# Fitting a nanobody to an acylphosphatase

How do you bind a surface where oily side chains sit right beside acids? Covering the hydrophobic parts risks cutting those charges off from water without giving them a partner. That was the problem at this site, formed by helix and neighbouring strands on an acylphosphatase from Chitinophagaceae.

The target sequence: MQKTVAITVRGKVQGVWFRRYTLEKAQQLLLTGTVRNTPDGDVAVVATGTEDQLADFIEWCWMGSPKSKVTSVTVEDKELQKFEGFEVVR

The starting binder, a nanobody: EVQLQASGGGLVQPGGSLRLSCAASGITSSINAMSWYRQAPGKQREVVATIFSSGRIFYQDSVEGRFTISRDMAKNTVYLQMNSLKPEDTAVYFCNAGVGRWFNDQYWGQGTQVTVSS

Predicted complex (target, then binder):
């Protein structure tokens, strides 16, 4: 059963290729959705997948990209949304 | 009823060590993450280290190499070994247990004060 979550990743997460690594990880886990930088300096992800795929992805978000410094990850359940793939958006 | 009991804080000199512990009781669901957070005066609470049920461990960059998170599965207890302590490590330290697939059901222990000062 698929679910959709909104994930906010805080810390030194912009300008460190976070969104590119997020795209790669999401594709490995067969997730669909989007990743974007926010005006507040965070990274926002909306992801659709199974609970197991999403849990693995959320654990990865704490590690982040090699040059990132993640300080918090918060997750909010959302109504199911269907996406064509996983995209980096502005 | 879920309870987290944190202990091990104190006053130490720079370069010293402390070991924090946090025992969890009353939890009927799987604990999927256990964490230590800290809050210094005038600052937001921040994660220090997390150990996930998957075996993954996260450390904040400023403590990696100096702090070690571990757990004793038989005692349902998480530990934070803090070595090479610096004045900037001074804070109230809180343990946290994340229950549920997204760690959304969070339970907090009482804080324990760590003070690193000459």
């Amino acid at each position: 059963m698929q679910k959709t979550v909104a994930i906010t990743v805080r810390g030194k997460v912009q300008g460190v290729w976070f969104r590119r690594y997020t795209l790669e990880k999401a594709q490995q886990l067969l997730l669909t959705g989007t990743v974007r930088n926010t005006p507040d300096g965070d990274v926002a992800v909306v992801a659709t997948g199974t609970e197991d795929q999403l849990a693995d992805f959320i654990e990865w978000c704490w590690m982040g990209s090699p040059k990132s410094k993640v300080t918090s990850v918060t997750v909010e359940d959302k109504e199911l949304q269907k996406f064509e793939g996983f995209e980096v958006v502005r | 009823e879920v309870q987290l009991q944190a202990s091990g804080g104190g006053l130490v000199q720079p370069g010293g060590s402390l070991r924090l512990s946090c025992a969890a009781s009353g939890i009927t669901s799987s604990i999927n993450a256990m964490s230590w957070y800290r809050q210094a005066p005038g600052k937001q609470r921040e994660v220090v280290a997390t150990i996930f049920s998957s075996g993954r461990i996260f450390y904040q960059d400023s403590v990696e190499g100096r702090f070690t998170i571990s757990r004793d599965m038989a005692k349902n207890t998480v530990y934070l070994q803090m070595n090479s302590l610096k004045p900037e490590d001074t804070a109230v330290y809180f343990c946290n247990a994340g229950v549920g697939r997204w760690f959304n059901d969070q339970y907090w222990g009482q804080g324990t004060q760590v003070t690193v000062s000459s």

All structures and binding effects here were predicted by computation, not measured. Residues are numbered sequentially along each chain, not by an antibody scheme. Each variant was compared with the parent sequence, the best design up to that point.

## 1. Phe58 to Leu

The first mutation was Phe58 to Leu, and predicted binding worsened. In the binder's CDR2 loop, Phe58 had rested against Trp62 on the target's helix. The variant could not be placed confidently, so the cause is uncertain, but leucine may offer too little flat surface.

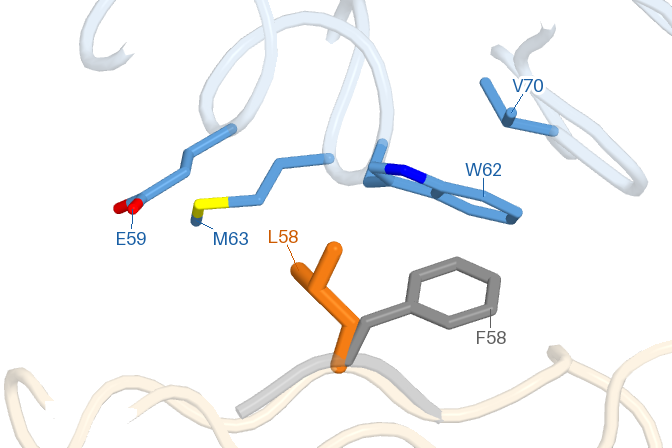
Phe58 to Leu, overlaid on the parent pose near target Glu59, Trp62 and Met63, with the old side chain gray, the new one orange and target residues blue. Throughout, dashed lines are the polar contacts of just the one model drawn; only those that persist from model to model count as bonds in the text.

## 2. Phe58 to Tyr, Phe103 to Met, Gln106 to Arg

Engineered into the parent sequence, Phe58 to Tyr, Phe103 to Met and Gln106 to Arg tightened predicted binding. Tyr58 lay against the target's Met63 instead of Trp62. In CDR3, Met103 kept phenylalanine's contacts with target Ile58 and Glu59, while Arg106 reached target Trp62, which glutamine had not steadily touched. The binder's Asn104 also gained a hydrogen bond to the backbone of target Val75. No single mutation could be credited, and all three were carried forward.

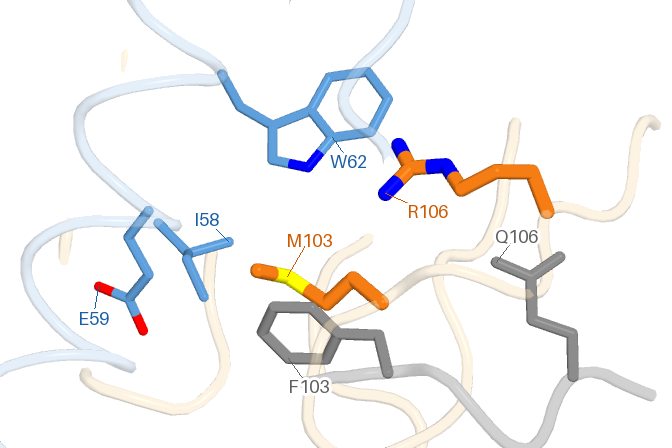
Phe103 to Met and Gln106 to Arg, with target Ile58, Glu59 and Trp62.

## 3. Gly98 to Leu

Gly98 to Leu weakened predicted binding. This CDR3 glycine had no steady target contact, whereas leucine touched the target's Trp62. That looked chemically reasonable, so the contacts did not explain the loss. Gly98 stayed.

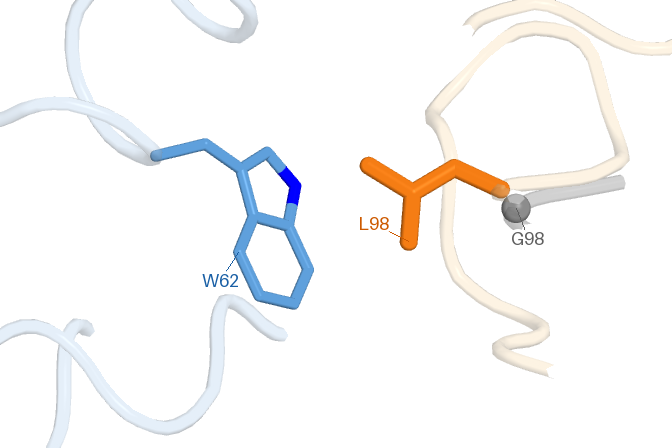
Gly98 to Leu, with target Trp62.

## 4. Met103 to Tyr, Asn104 to Ala, Arg106 to Gln

With Met103 to Tyr, Asn104 to Ala and Arg106 to Gln in place, the binder was predicted to fall far behind its parent. No reliable pose emerged. The original CDR3 residues had held the target's Ile58, Glu59, Val75 and Trp62, and the blame could not be divided.

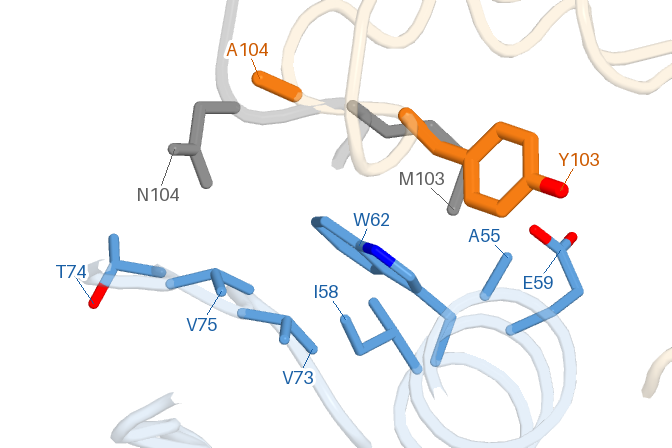
Met103 to Tyr and Asn104 to Ala, with target residues including Ile58, Glu59 and Val75.

## 5. Tyr58 to Trp

Next came Tyr58 to Trp, and modelled binding worsened. Tryptophan still met the target's Met63, but the binder's Met103 lost target Ile58 and Glu59. The larger ring may have shifted the nanobody, so Tyr58 remained.

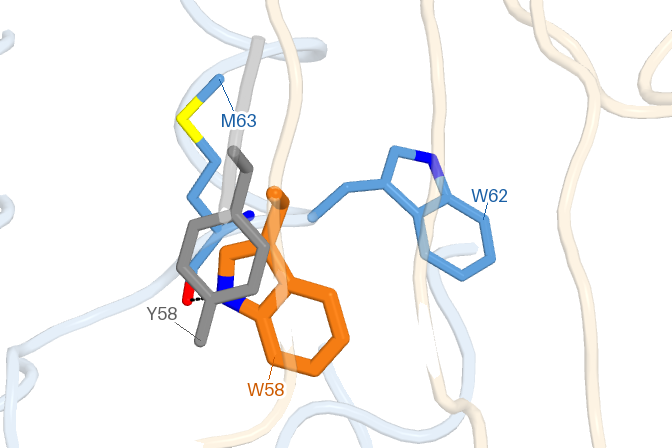
Tyr58 to Trp, with target Trp62 and Met63.

## 6. Arg101 to Tyr

Introduced into the parent sequence, Arg101 to Tyr greatly loosened predicted binding. This CDR3 arginine had lain against the target's Glu51 and formed a salt bridge with it. Neutral tyrosine cannot supply that charge pairing, which may be why the variant's position on the target was uncertain.

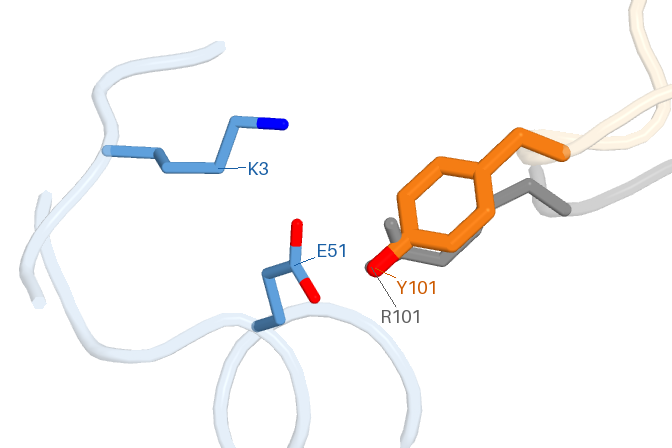
Arg101 to Tyr, with target Lys3 and Glu51.

## 7. Arg56 to Tyr

Arg56 to Tyr sharply weakened computed binding and left no trustworthy pose. From CDR2, arginine had formed salt bridges with both Asp56 and Glu59 on the target's helix. These neighbouring acids probably need a positive partner.

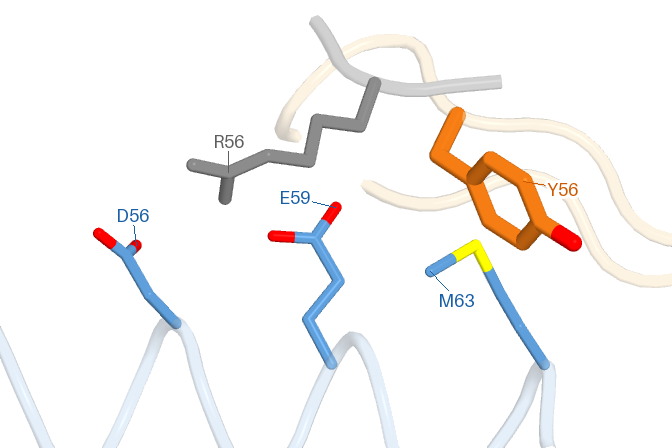
Arg56 to Tyr, with target Asp56, Glu59 and Met63.

## 8. Arg106 to Ser

With Arg106 changed to Ser, the binder was expected to bind far less well than its parent, and its pose was unresolved. Arginine's long chain and flat, charged tip suit an aromatic ring like the target's Trp62. Serine was probably too short to reach it.

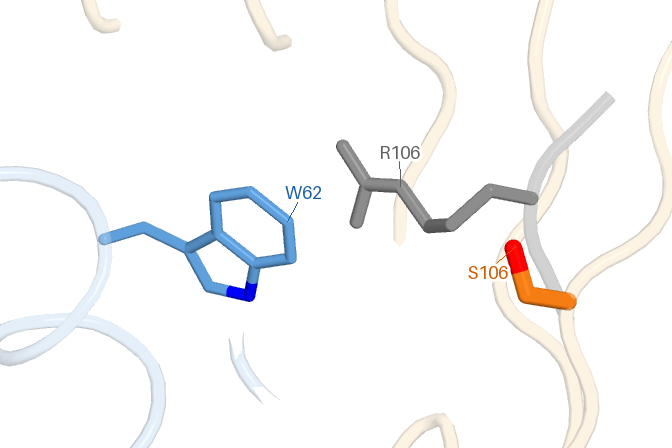
Arg106 to Ser, with target Trp62.

## 9. Asn32 to Gly

Here the mutation was Asn32 to Gly, and predicted binding improved greatly. Neither residue made steady target contact from this CDR1 position. However, the binder's Arg101 gained a salt bridge to target Asp77, keeping its charge pairing with target Glu51 while losing its packing there. Glycine may have given the loops room to settle differently. This variant became the parent sequence.

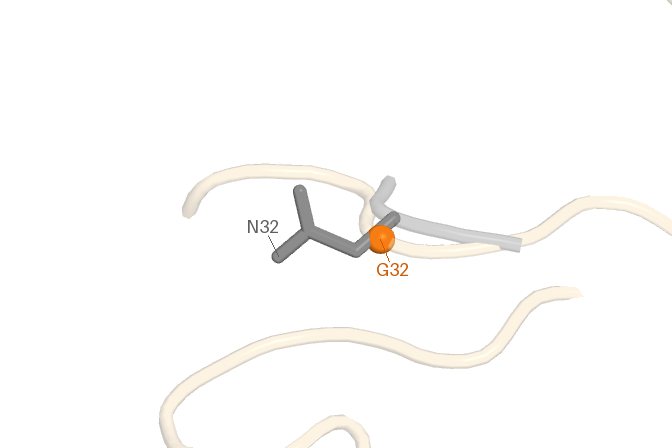
Asn32 to Gly, with no target residue close enough to draw.

## 10. Asn104 to Glu

Built into the new parent, Asn104 to Glu greatly loosened modelled binding. Asparagine had hydrogen-bonded to the backbone of Val75 on a target strand, but glutamate only grazed target Val73. Longer and unable to donate a hydrogen bond, it probably could not replace the amide.

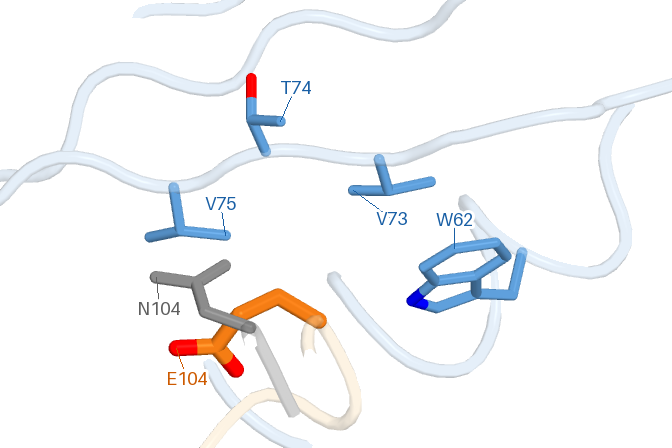
Asn104 to Glu, with target Trp62, Val73, Thr74 and Val75.

## 11. Met103 to Leu

Met103 to Leu severely weakened predicted binding. Methionine had nestled against the target's Ile58 and Glu59, while leucine made no lasting contact. Both are hydrophobic, so leucine's shorter, branched shape was the likely problem.

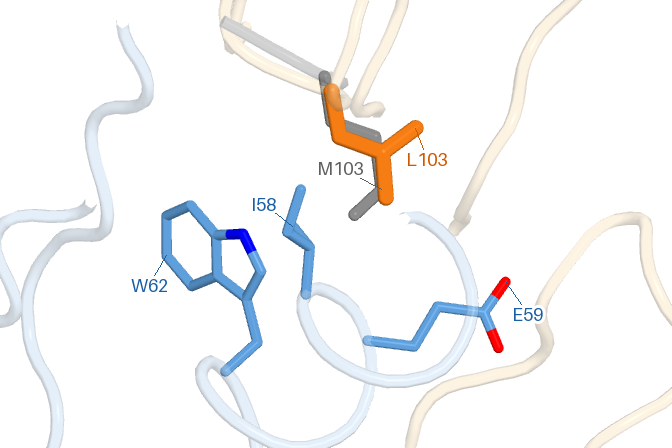
Met103 to Leu, with target Ile58, Glu59 and Trp62.

## 12. Tyr58 to Leu, Arg101 to Lys, Arg106 to Ile

Carrying Tyr58 to Leu, Arg101 to Lys and Arg106 to Ile, the binder was predicted to trail its parent badly. Leu58 still touched target Met63, but Ile106 lost target Trp62. Lys101 paired with target Asp77 alone, where arginine's broader tip had also engaged Glu51. Any of the three mutations could have contributed.

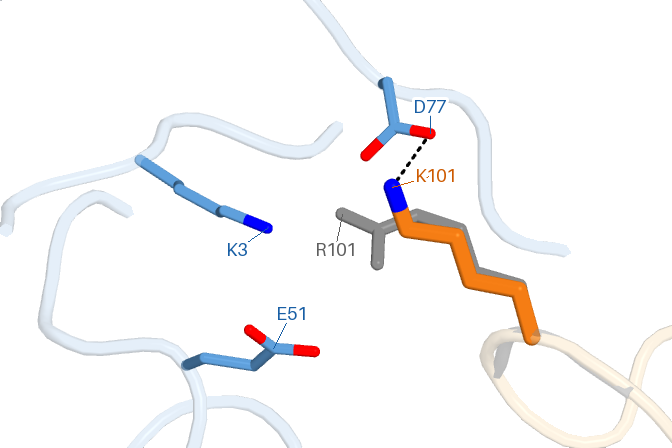
Arg101 to Lys, with target Lys3, Glu51 and Asp77.

## 13. Gly32 to Asn, Arg101 to Leu, Arg106 to Gln

This variant combined Gly32 to Asn, Arg101 to Leu and Arg106 to Gln, and computed binding worsened greatly. Leu101 touched target Glu51 but could form neither salt bridge, and the binder's Trp102 lost its own contact with that glutamate. Gln106 still met target Trp62, and Asn32 made no steady contact. The missing charge pairs were one plausible cause, as was undoing the glycine.

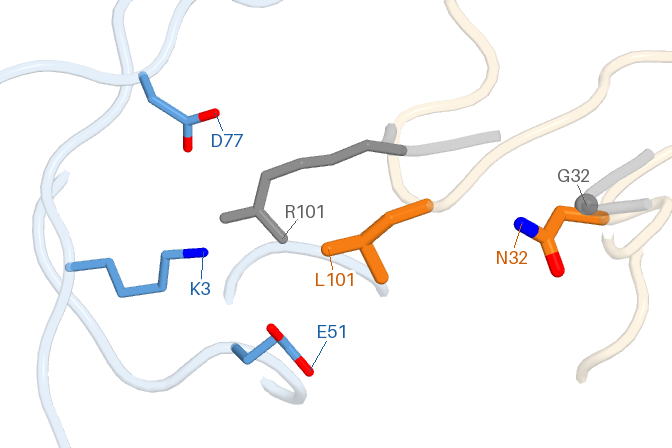
Arg101 to Leu and Gly32 to Asn, with target Lys3, Glu51 and Asp77.

## 14. Phe52 to Asp

Placed in the parent sequence, Phe52 to Asp drastically loosened predicted binding, with no dependable pose. This CDR2 ring had covered the target's Glu59, Trp62 and Met63. Aspartate probably both removed that cover and brought a repelling charge near the glutamate.

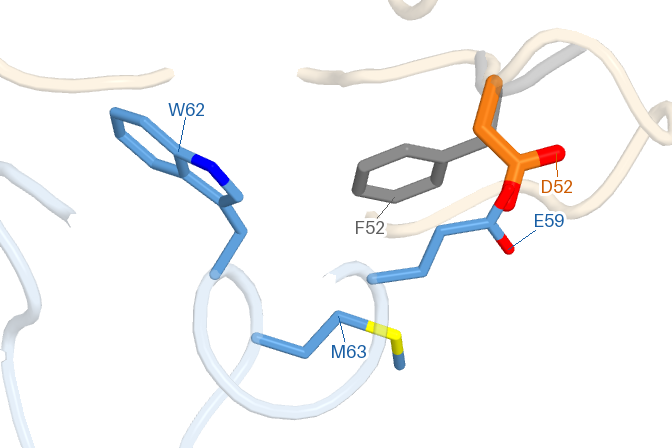
Phe52 to Asp, overlaid on the parent pose near target Glu59, Trp62 and Met63.

## 15. Arg101 to Leu, Met103 to Tyr, Arg106 to Gln

Together, Arg101 to Leu, Met103 to Tyr and Arg106 to Gln greatly weakened modelled binding. Leu101 only brushed target Lys3 and Glu51, and Gln106 scarcely reached target Trp62. Tyr103 hydrogen-bonded to target Glu59 but lost Ile58. The new bond apparently could not offset the combined losses.

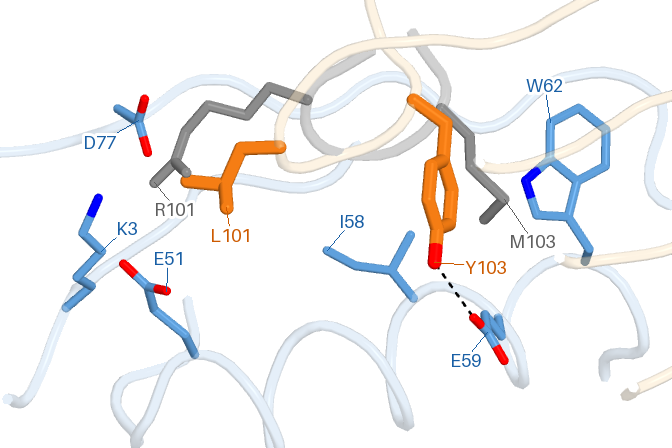
Arg101 to Leu and Met103 to Tyr, with target residues including Glu51, Ile58, Glu59 and Asp77.

## 16. Gly98 to Leu

With Gly98 to Leu in place, the binder was now predicted to outbind its parent. Leucine again added contact with target Trp62, and this time the binder's Arg106 gained a hydrogen bond to the backbone of target Thr71. The only sequence difference from variant 3 was Gly32, which may have let the loops accommodate leucine. The mutation was kept.

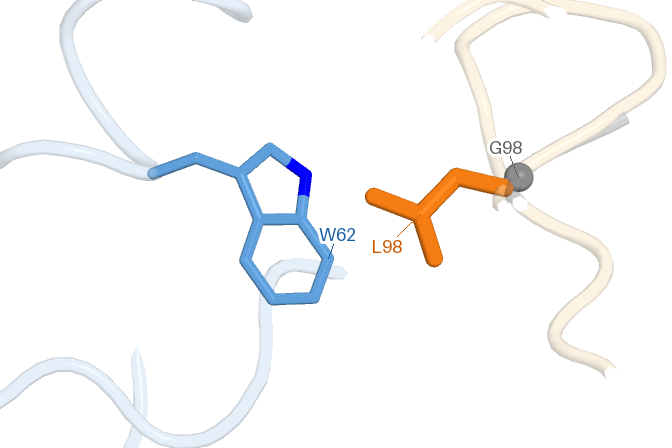
Gly98 to Leu, with target Trp62.

## 17. Met103 to Tyr

Met103 to Tyr was then tested alone, and predicted binding worsened greatly. Tyrosine kept both target Ile58 and Glu59 and added a hydrogen bond to the latter. Yet the binder's Phe52 lost target Met63, and its Arg56 lost the salt bridge to target Asp56. Fitting the hydroxyl-bearing ring may have displaced CDR2, so Met103 stayed.

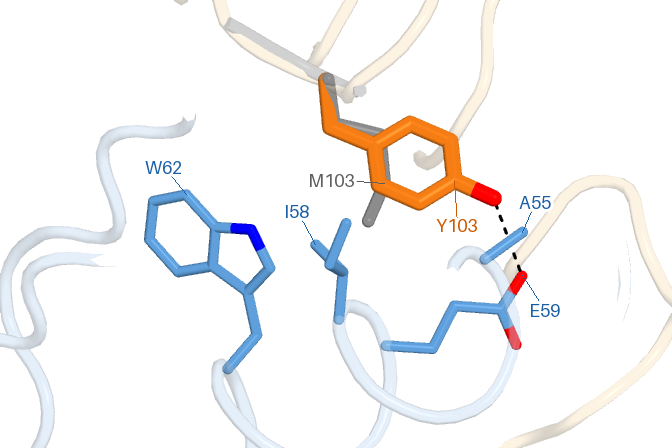
Met103 to Tyr, with target Ala55, Ile58, Glu59 and Trp62.

## What this target wants

The best design was variant 16, carrying Gly32, Tyr58, Leu98, Met103 and Arg106. It had a confidently modelled interface and was predicted to bind far better than the start.

Its sequence: EVQLQASGGGLVQPGGSLRLSCAASGITSSIGAMSWYRQAPGKQREVVATIFSSGRIYYQDSVEGRFTISRDMAKNTVYLQMNSLKPEDTAVYFCNALVGRWMNDRYWGQGTQVTVSS

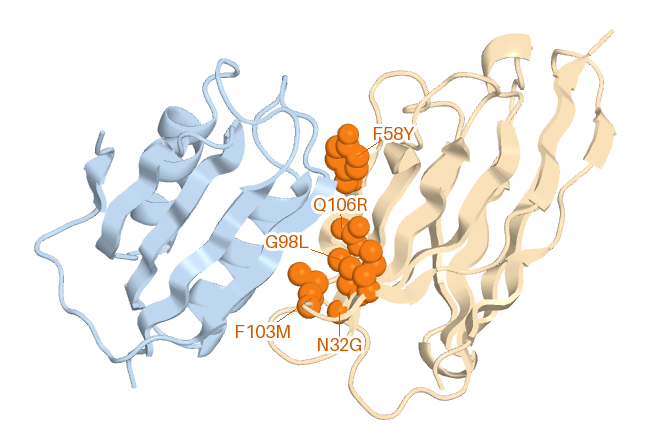
The final complex, with the target pale blue, the binder pale orange and side chains that differ from the start as orange spheres.

The predictions favored an arginine for each pair of target acids: binder Arg56 for Asp56 and Glu59, and binder Arg101 for Glu51 and Asp77. Around the target's Trp62 and Met63, they favored moderately sized aromatic rings at binder positions 52 and 58, a long arginine at 106, and leucine at 98 once glycine occupied 32.

Flexible methionine at binder position 103 suited the target's Ile58, and the amide of binder Asn104 suited the backbone of target Val75. The binder's Trp102 covered target Val5, Leu54, Ala55, Ile58 and Val75 and hydrogen-bonded to Asp77. It looked central, although it was never mutated.

The predictions argued against replacing those arginines, putting acids at binder positions 52 or 104, using leucine or tryptophan at 58, and using leucine or tyrosine at 103. They favored new contacts only when the rest of the interface could stay in place.